# Editing a nanobody against the toxin RelE

The starting design is a 113-residue nanobody modelled against RelE, an addiction module toxin from Gammaproteobacteria.

Target: MQALVPIGTFEAKARKLLGADGFDNMLDHLARAPKSGRIIKGTGGLRKVRIARPGQGKSGGTRVIYYYHNEDKPILLLLIYAKADRENLTDAQRAQLKKHVDAIIDEFG

Starting nanobody: QVQLQESGGGLVQPGGSLRLSCAASGTIDEFIPMGWYRQAPGKERELVASILSDLLEYYAESVEGRFTISRDNVKNTLYLQMNSLKPEDTAMYYCRDFESDSWGQGTQVTVSS

Predicted complex (target, then binder):
């Protein structure tokens, strides 16, 4: 069973946005289908997946950014945000996110 | 090239607190990731905490719940608040800018009774 590791404030934000049941459902989904998220171009393994919020319509969904390398490494849960709260990251911002995530990944070895 | 200068280290008893500061030359964009590393004698340097804007904070398991990273973009300063310090936290602490891969000279933290 591959581990899911929430990084920083991810769990608190995810529980706020998804609720307890929604958070558990998100974890189950990613554990069973870690490649289901779309690869973020140029990031070496970062993925973005849409996760619906309970009781919200289609426009009330969230985006989860996570790192999946292979079955032997933990899945790193990095960012979650509501679509309404944040625009897409620019190419420059994605490059900076990659640099940050690369440093974190180096610690998981 | 960004220049970084750490300060705030010192000698402290177990259970005590310290606040490290890292002053950066010039203005640093909030969307540039920065972090704190530490190196104890005879050990490899390890990432302790890192931050990217309001989006992502990382903490090593050994310091989670005790250390808090933050930054003040007006002062161009990165902070590490260290609470509930343990002898195992004794190390030279370094600030790093992940974009330029710049490092400070370090500030010593020593936790002993």
């Amino acid at each position: 069973m591959q581990a899911l590791v929430p990084i920083g404030t991810f769990e608190a934000k995810a529980r706020k946005l998804l609720g307890a049941d929604g958070f558990d459902n998100m974890l189950d989904h990613l554990a069973r289908a870690p490649k289901s998220g779309r690869i973020i171009k140029g990031t070496g393994g970062l993925r973005k997946v849409r996760i619906a919020r309970p009781g919200q319509g289609k426009s009330g969904g969230t985006r989860v950014i996570y790192y999946y390398h292979n079955e032997d490494k933990p899945i790193l849960l990095l960012l979650i945000y509501a679509k309404a709260d944040r625009e897409n990251l620019t190419d420059a911002q994605r490059a900076q996110l990659k640099k940050h995530v690369d440093a974190i990944i180096d610690e998981f070895g | 090239q960004v220049q970084l200068q750490e300060s705030g280290g010192g000698l402290v008893q177990p259970g005590g607190s310290l606040r490290l500061s890292c002053a950066a030359s010039g203005t640093i964009d909030e969307f540039i990731p920065m972090g704190w590393y530490r190196q104890a004698p005879g050990k490899e340097r390890e990432l302790v905490a890192s931050i990217l804007s309001d989006l992502l904070e990382y903490y090593a398991e050994s310091v989670e719940g005790r250390f808090t990273i933050s930054r003040d973009n007006v002062k161009n300063t990165l902070y590490l608040q260290m609470n509930s310090l343990k002898p195992e936290d004794t190390a030279m602490y370094y600030c790093r800018d992940f974009e330029s891969d710049s490092w400070g000279q370090g500030t010593q933290v020593t936790v002993s009774s």

All structures and binding effects here are computed, not measured. Numbering runs sequentially along each chain, and edits always concern the nanobody.

The nanobody lies along a target helix running from Q93 to F108. Its F31 and P33 (CDR1), F98 and E99 (CDR3) and framework L47 all meet this helix. CDR2, including positions 50 to 58, also reaches target I7, G8, K13, L78 and R86. This design is the current lead until a variant outranks it.

## Round 1: S50L+L52V+D54P

Problem: Is S50L+L52V+D54P bad news for predicted binding?

Solution: Yes, very bad news. No reliable pose emerges. These CDR2 edits remove the hydroxyl that bonds to target H100, shorten the side chain against L97 and eliminate the salt bridge to R86. Any could be responsible.

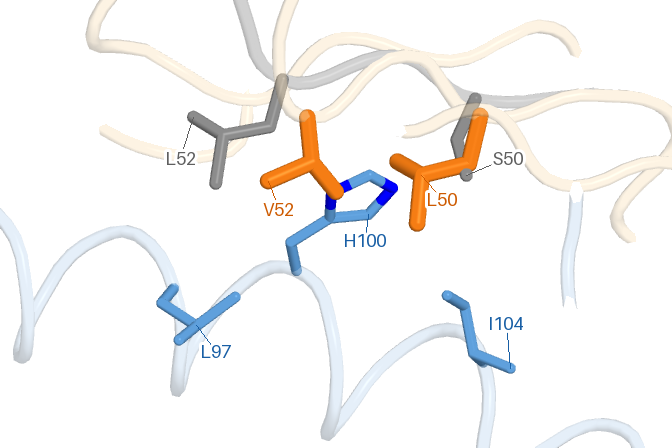
L52V and S50L overlaid on the earlier pose near target L97, H100 and I104, with old side chains gray, new ones orange and target residues blue. Each close-up shows one of several predicted models, with close polar atoms joined by dashes; the text follows the consensus of the predictions, so the two can differ.

## Round 2: S50T

Problem: True or false: S50T changes predicted binding very little.

Solution: False; it deteriorates sharply, and the pose becomes uncertain. Threonine keeps the hydroxyl that serine offers target H100, so its extra methyl may crowd a tight site.

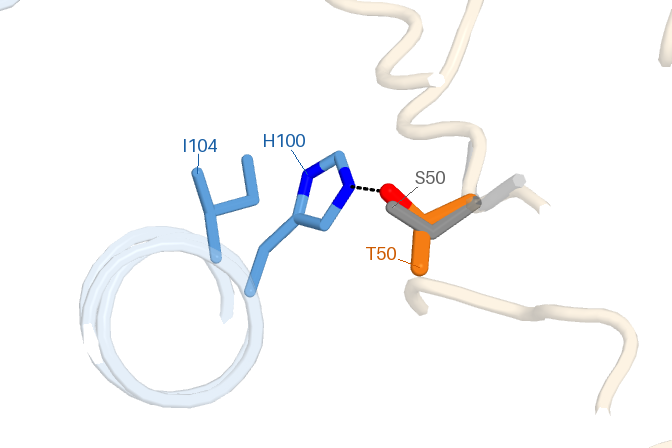
S50T beside target H100 and I104.

## Round 3: F31L+D54Y+L56F

Problem: Would F31L+D54Y+L56F be a predicted gain or loss?

Solution: A large loss, with no dependable pose. Tyrosine cannot replace the D54 salt bridge to target R86, phenylalanine may crowd I7 and L78, and leucine offers Q93 less surface.

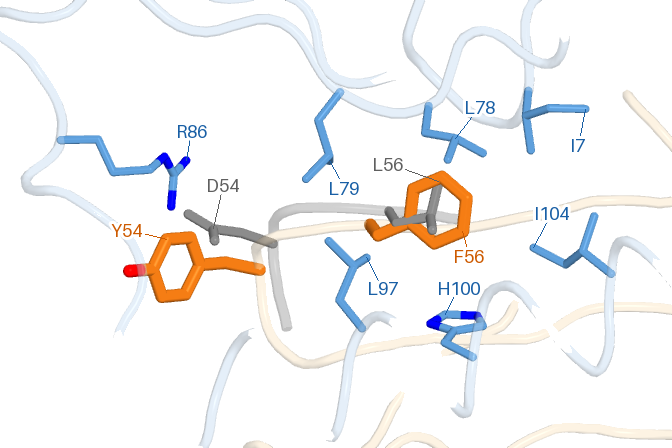
L56F and D54Y near target I7, L78, R86 and H100.

## Round 4: I51L+L56F+E57Y

Problem: Determine whether I51L+L56F+E57Y retains, exceeds or falls short of the current lead's predicted binding.

Solution: It falls far short, and its placement is unresolved. In the lead, I51 grazes target H100 and E57 bonds backbone to backbone with G8. L56F recurs, making its bulk a suspect, though it is never isolated.

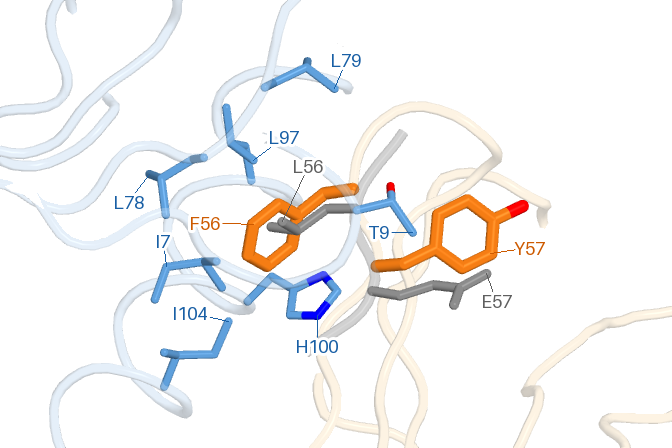
L56F and E57Y near target I7, T9, L78 and H100.

## Round 5: L55V

Problem: Does L55V spell trouble for predicted binding?

Solution: Yes, serious trouble. L55 rests against target R86, while the valine variant finds no convincing pose. A shorter side chain, branched near the backbone, may lose that reach or distort CDR2.

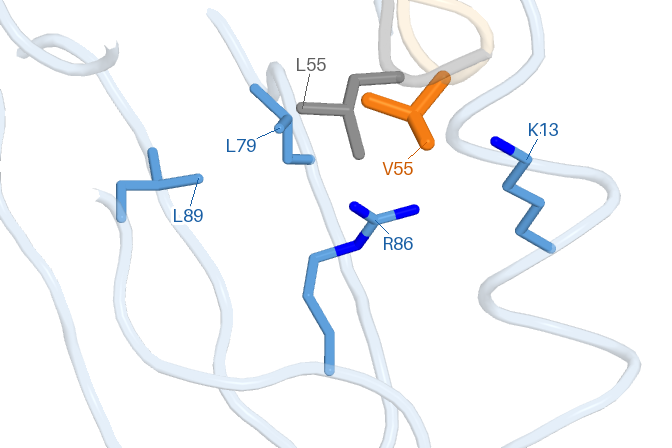
L55V overlaid on the earlier pose near target K13, L79 and R86.

## Round 6: I32T+P33A+E99D

Problem: True or false: I32T+P33A+E99D leaves predicted binding about the same.

Solution: True. Position 32 still only brushes target Q96. A33 swaps proline's packing against Q96 for a backbone hydrogen bond, and D99 adds a salt bridge to target K99. The new bonds bring no net advantage, so the lead stays.

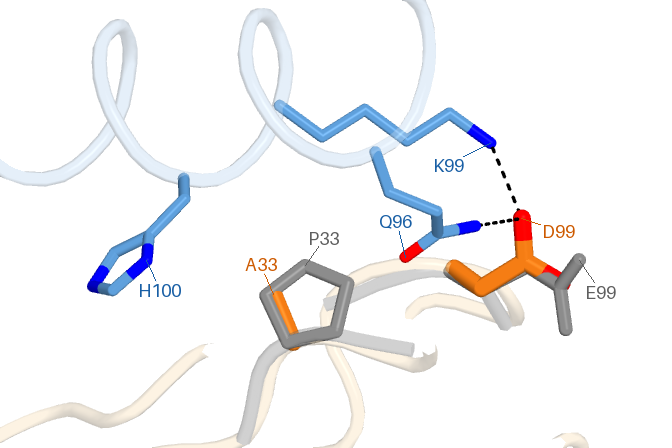
E99D and P33A beside target Q96, K99 and H100.

## Round 7: F31T+L55E+Y58I

Problem: Is F31T+L55E+Y58I a gain or a loss for predicted binding?

Solution: A heavy loss, without a trustworthy pose. The edits remove rings lying against target Q93 and against I7, I104 and F108. Glutamate might pair with R86, but does not rescue the combination.

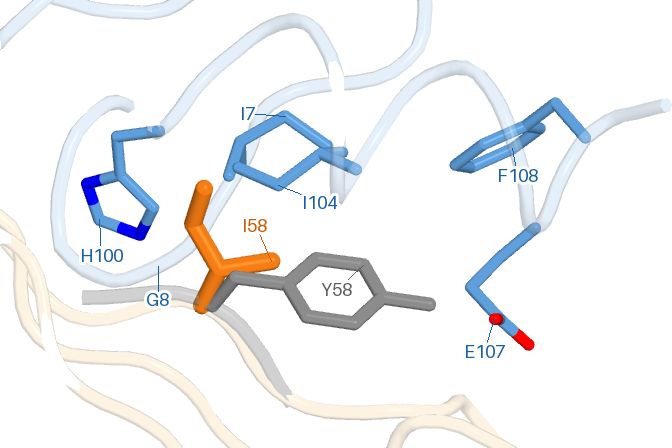
Y58I overlaid on the earlier pose near target I7, I104 and F108.

## Round 8: L52R

Problem: Determine how L52R compares with the current lead in predicted binding.

Solution: It falls far short, with no settled pose. L52 nestles against target L97 and H100, a largely nonpolar patch that probably cannot accommodate arginine's charge.

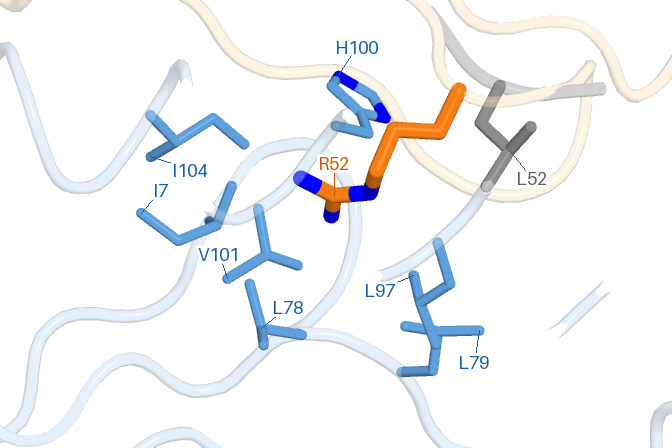
L52R overlaid on the earlier pose near target L78, L97 and H100.

## Round 9: F31E+Y58S+F98N

Problem: Is F31E+Y58S+F98N bad news for predicted binding?

Solution: Yes, very. The variant cannot be placed reliably. Polar side chains replace the rings covering target Q93, I104 and A103, plausibly stripping away too much packing.

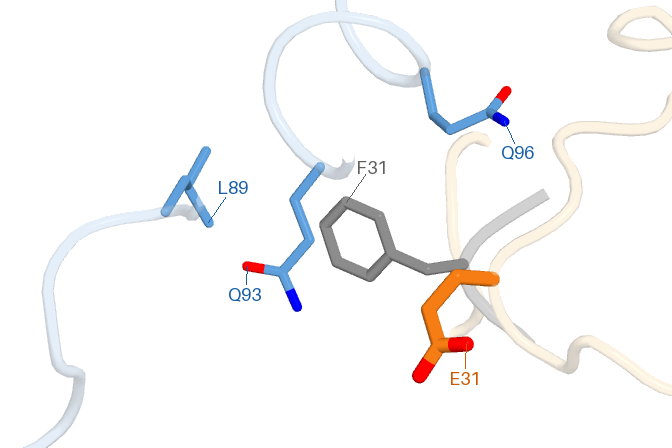
F31E overlaid on the earlier pose near target L89, Q93 and Q96.

## Round 10: F31N+P33Q+D54R

Problem: True or false: F31N+P33Q+D54R hardly alters predicted binding.

Solution: False; it drops steeply, leaving the pose in doubt. Arginine at 54 may repel target R86 and K13, while the CDR1 edits replace rings that touch Q93, Q96 and H100.

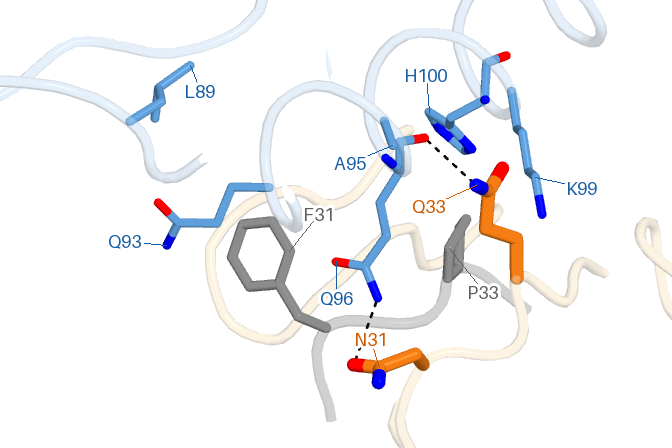
P33Q and F31N near target Q93, Q96 and H100.

## Round 11: I51W+L55V+Y58L

Problem: Would I51W+L55V+Y58L bring a predicted gain or loss?

Solution: A large loss, with no credible pose. L55V is damaging alone and may suffice. The effects of added bulk at 51 and a smaller side chain against target I104 remain unknown.

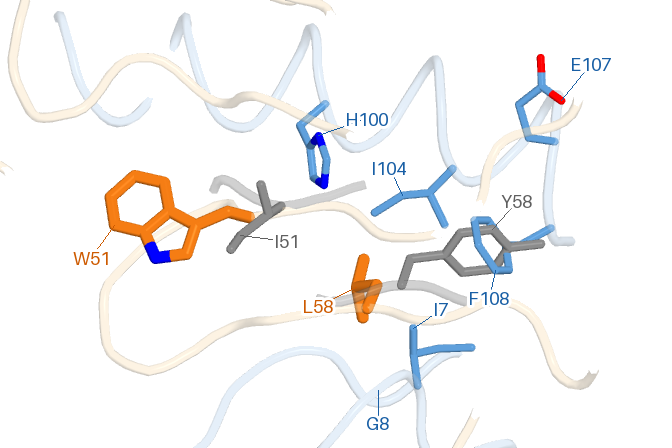
Y58L and I51W near target I7, H100, I104 and F108.

## Round 12: E57D

Problem: Determine whether E57D retains, exceeds or falls short of the current lead's predicted binding.

Solution: It exceeds it and becomes the current lead. Aspartate keeps the backbone bond to target G8, settles against G8 and T9, and hydrogen-bonds to T9, including its backbone. The shorter acid apparently fits this loop better. Nanobody L56 also shifts from target I7 to I104.

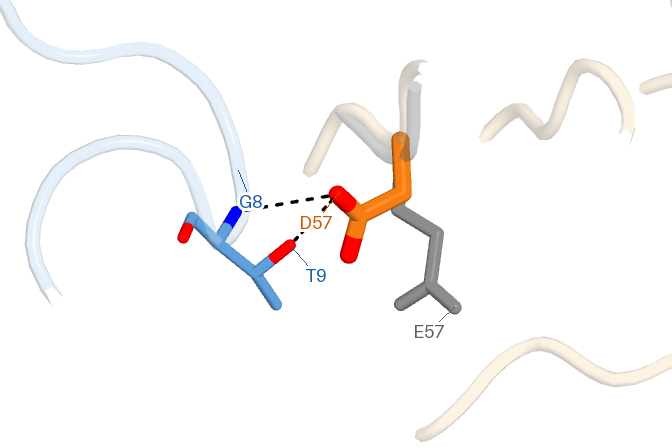
E57D beside target G8 and T9.

## Round 13: L56M

Problem: Does L56M harm predicted binding?

Solution: No, it helps, and joins E57D in the current lead. Methionine keeps target L78, L79 and H100 and trades I104 for V101. Its flexible chain may fit this hydrophobic recess better, although D57 loses its backbone bond to G8.

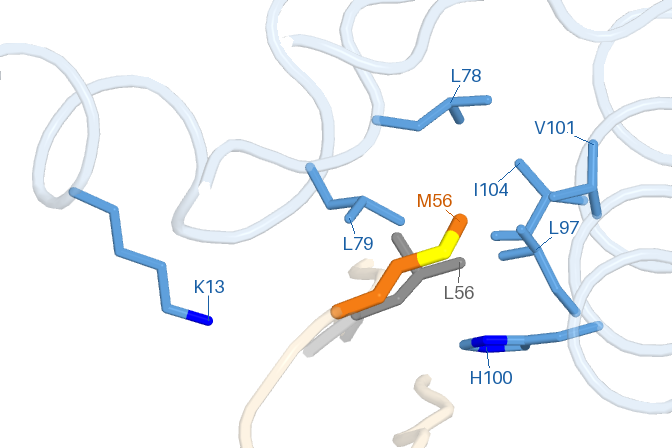
L56M among target L78, L79, H100, V101 and I104.

## Round 14: I32A+S50N+F98L

Problem: True or false: I32A+S50N+F98L has little effect on predicted binding.

Solution: False; it deteriorates badly, and no firm pose remains. Enlarging S50 beside target H100 again coincides with a loss, though the smaller residues near Q96 and A103 could contribute.

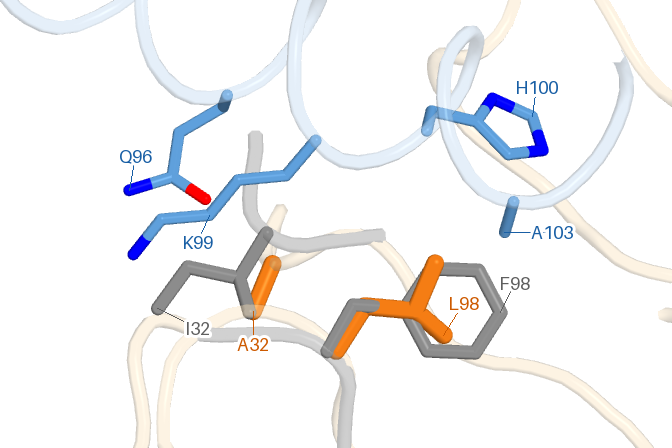
F98L and I32A overlaid on the earlier pose near target Q96, H100 and A103.

## Round 15: F31W+D54T+D57T

Problem: Is F31W+D54T+D57T a predicted gain or loss?

Solution: A large loss. W31 touches target L89 and Q93 as phenylalanine does. T54, however, loses K13 and R86, and T57 gives up T9, making only a backbone bond to G8. Losing the aspartates is the likelier cause.

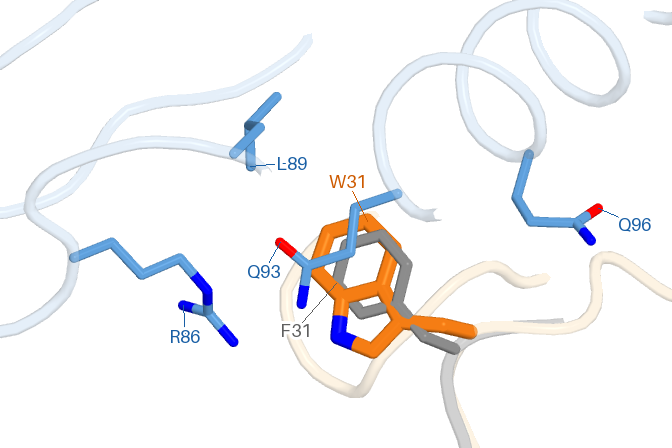
F31W near target R86, L89, Q93 and Q96.

## Round 16: I32T

Problem: Determine where I32T stands against the current lead in predicted binding.

Solution: It falls far short. Either residue merely skims target Q96, so local contacts do not explain this. Elsewhere, Y58 gains target F108, but M56 loses L79, and D57 loses its packing with G8 and a hydrogen bond to T9. The effect may be indirect and depend on context, since round 6 tolerates I32T among other edits.

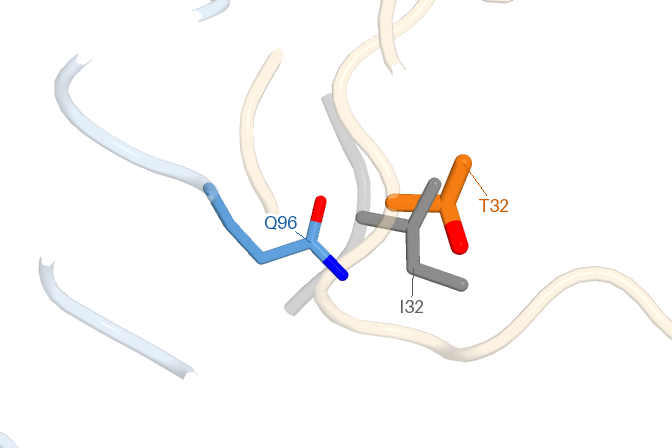
I32T beside target Q96.

## Round 17: M34L+L52F+F98I

Problem: Is M34L+L52F+F98I bad news for predicted binding?

Solution: No, it is good news, and this becomes the current lead. F52 adds target Q96 to L97 and H100, I98 adds K99 to H100 and A103, and position 34 in CDR1 still makes no lasting contact. L55 gains target Y81 and E99 gains packing with K99, while L47 loses A103 and Y58 loses E107. Broader coverage of the helix may help, but no edit earns the credit alone.

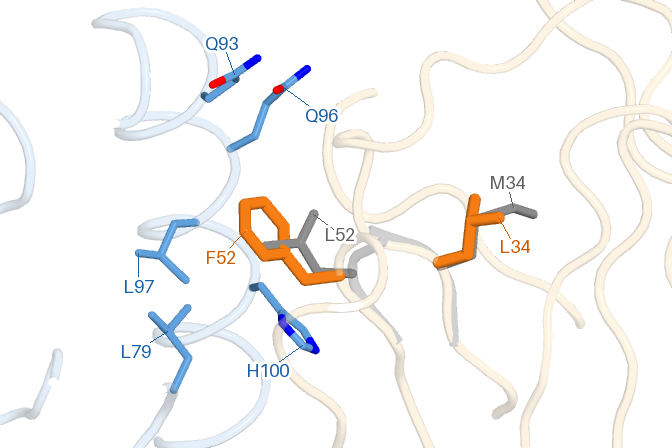
L52F and M34L near target Q96, L97 and H100.

## Round 18: F31L

Problem: True or false: F31L changes predicted binding very little.

Solution: False; it weakens, and the lead stays. Leucine still touches target Q93, but nanobody E99 loses its hydrogen bond to Q96. The larger ring may steady this edge of the interface.

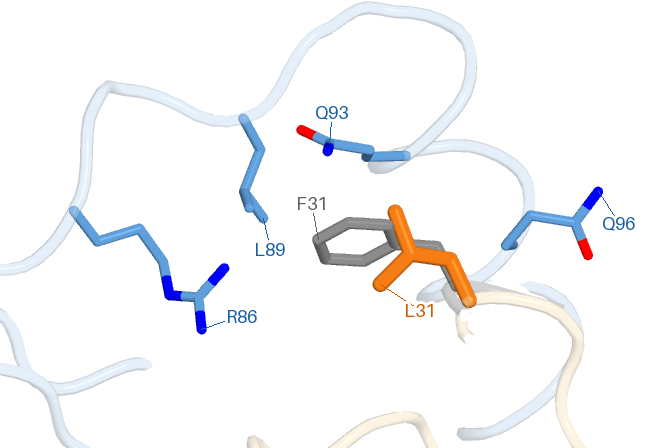
F31L near target L89, Q93 and Q96.

## What this target wants

The best design carries M34L+L52F+L56M+E57D+F98I. It ranks far above the start, with a confidently predicted interface.

Final nanobody: QVQLQESGGGLVQPGGSLRLSCAASGTIDEFIPLGWYRQAPGKERELVASIFSDLMDYYAESVEGRFTISRDNVKNTLYLQMNSLKPEDTAMYYCRDIESDSWGQGTQVTVSS

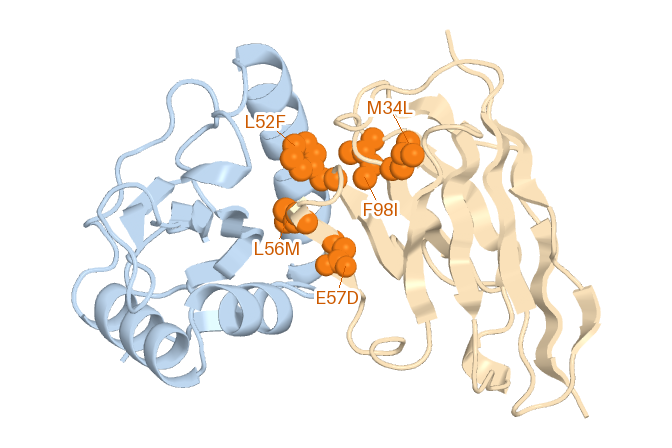
The final complex, with the target pale blue, the nanobody pale orange and side chains differing from the start as orange spheres.

The predictions favor a close, mostly nonpolar fit around target H100: small S50 for the hydrogen bond, hydrophobic F52 against L97, flexible M56 against L78 and L79, and I98 beside A103. F31 and Y58 cover Q93 and I104 on either side, and L55 reaches Y81 and R86.

Around this core, they favor acids: D54 for the salt bridge to target R86, short D57 for bonding to T9, and E99 beside Q96 and K99.

They argue against enlarging position 50, putting arginine at 52, shortening 55 to valine, replacing F31 with leucine or making I32T alone. Removing D54 or Y58 and placing phenylalanine at 56 also look unfavorable, though only combined edits support that caution.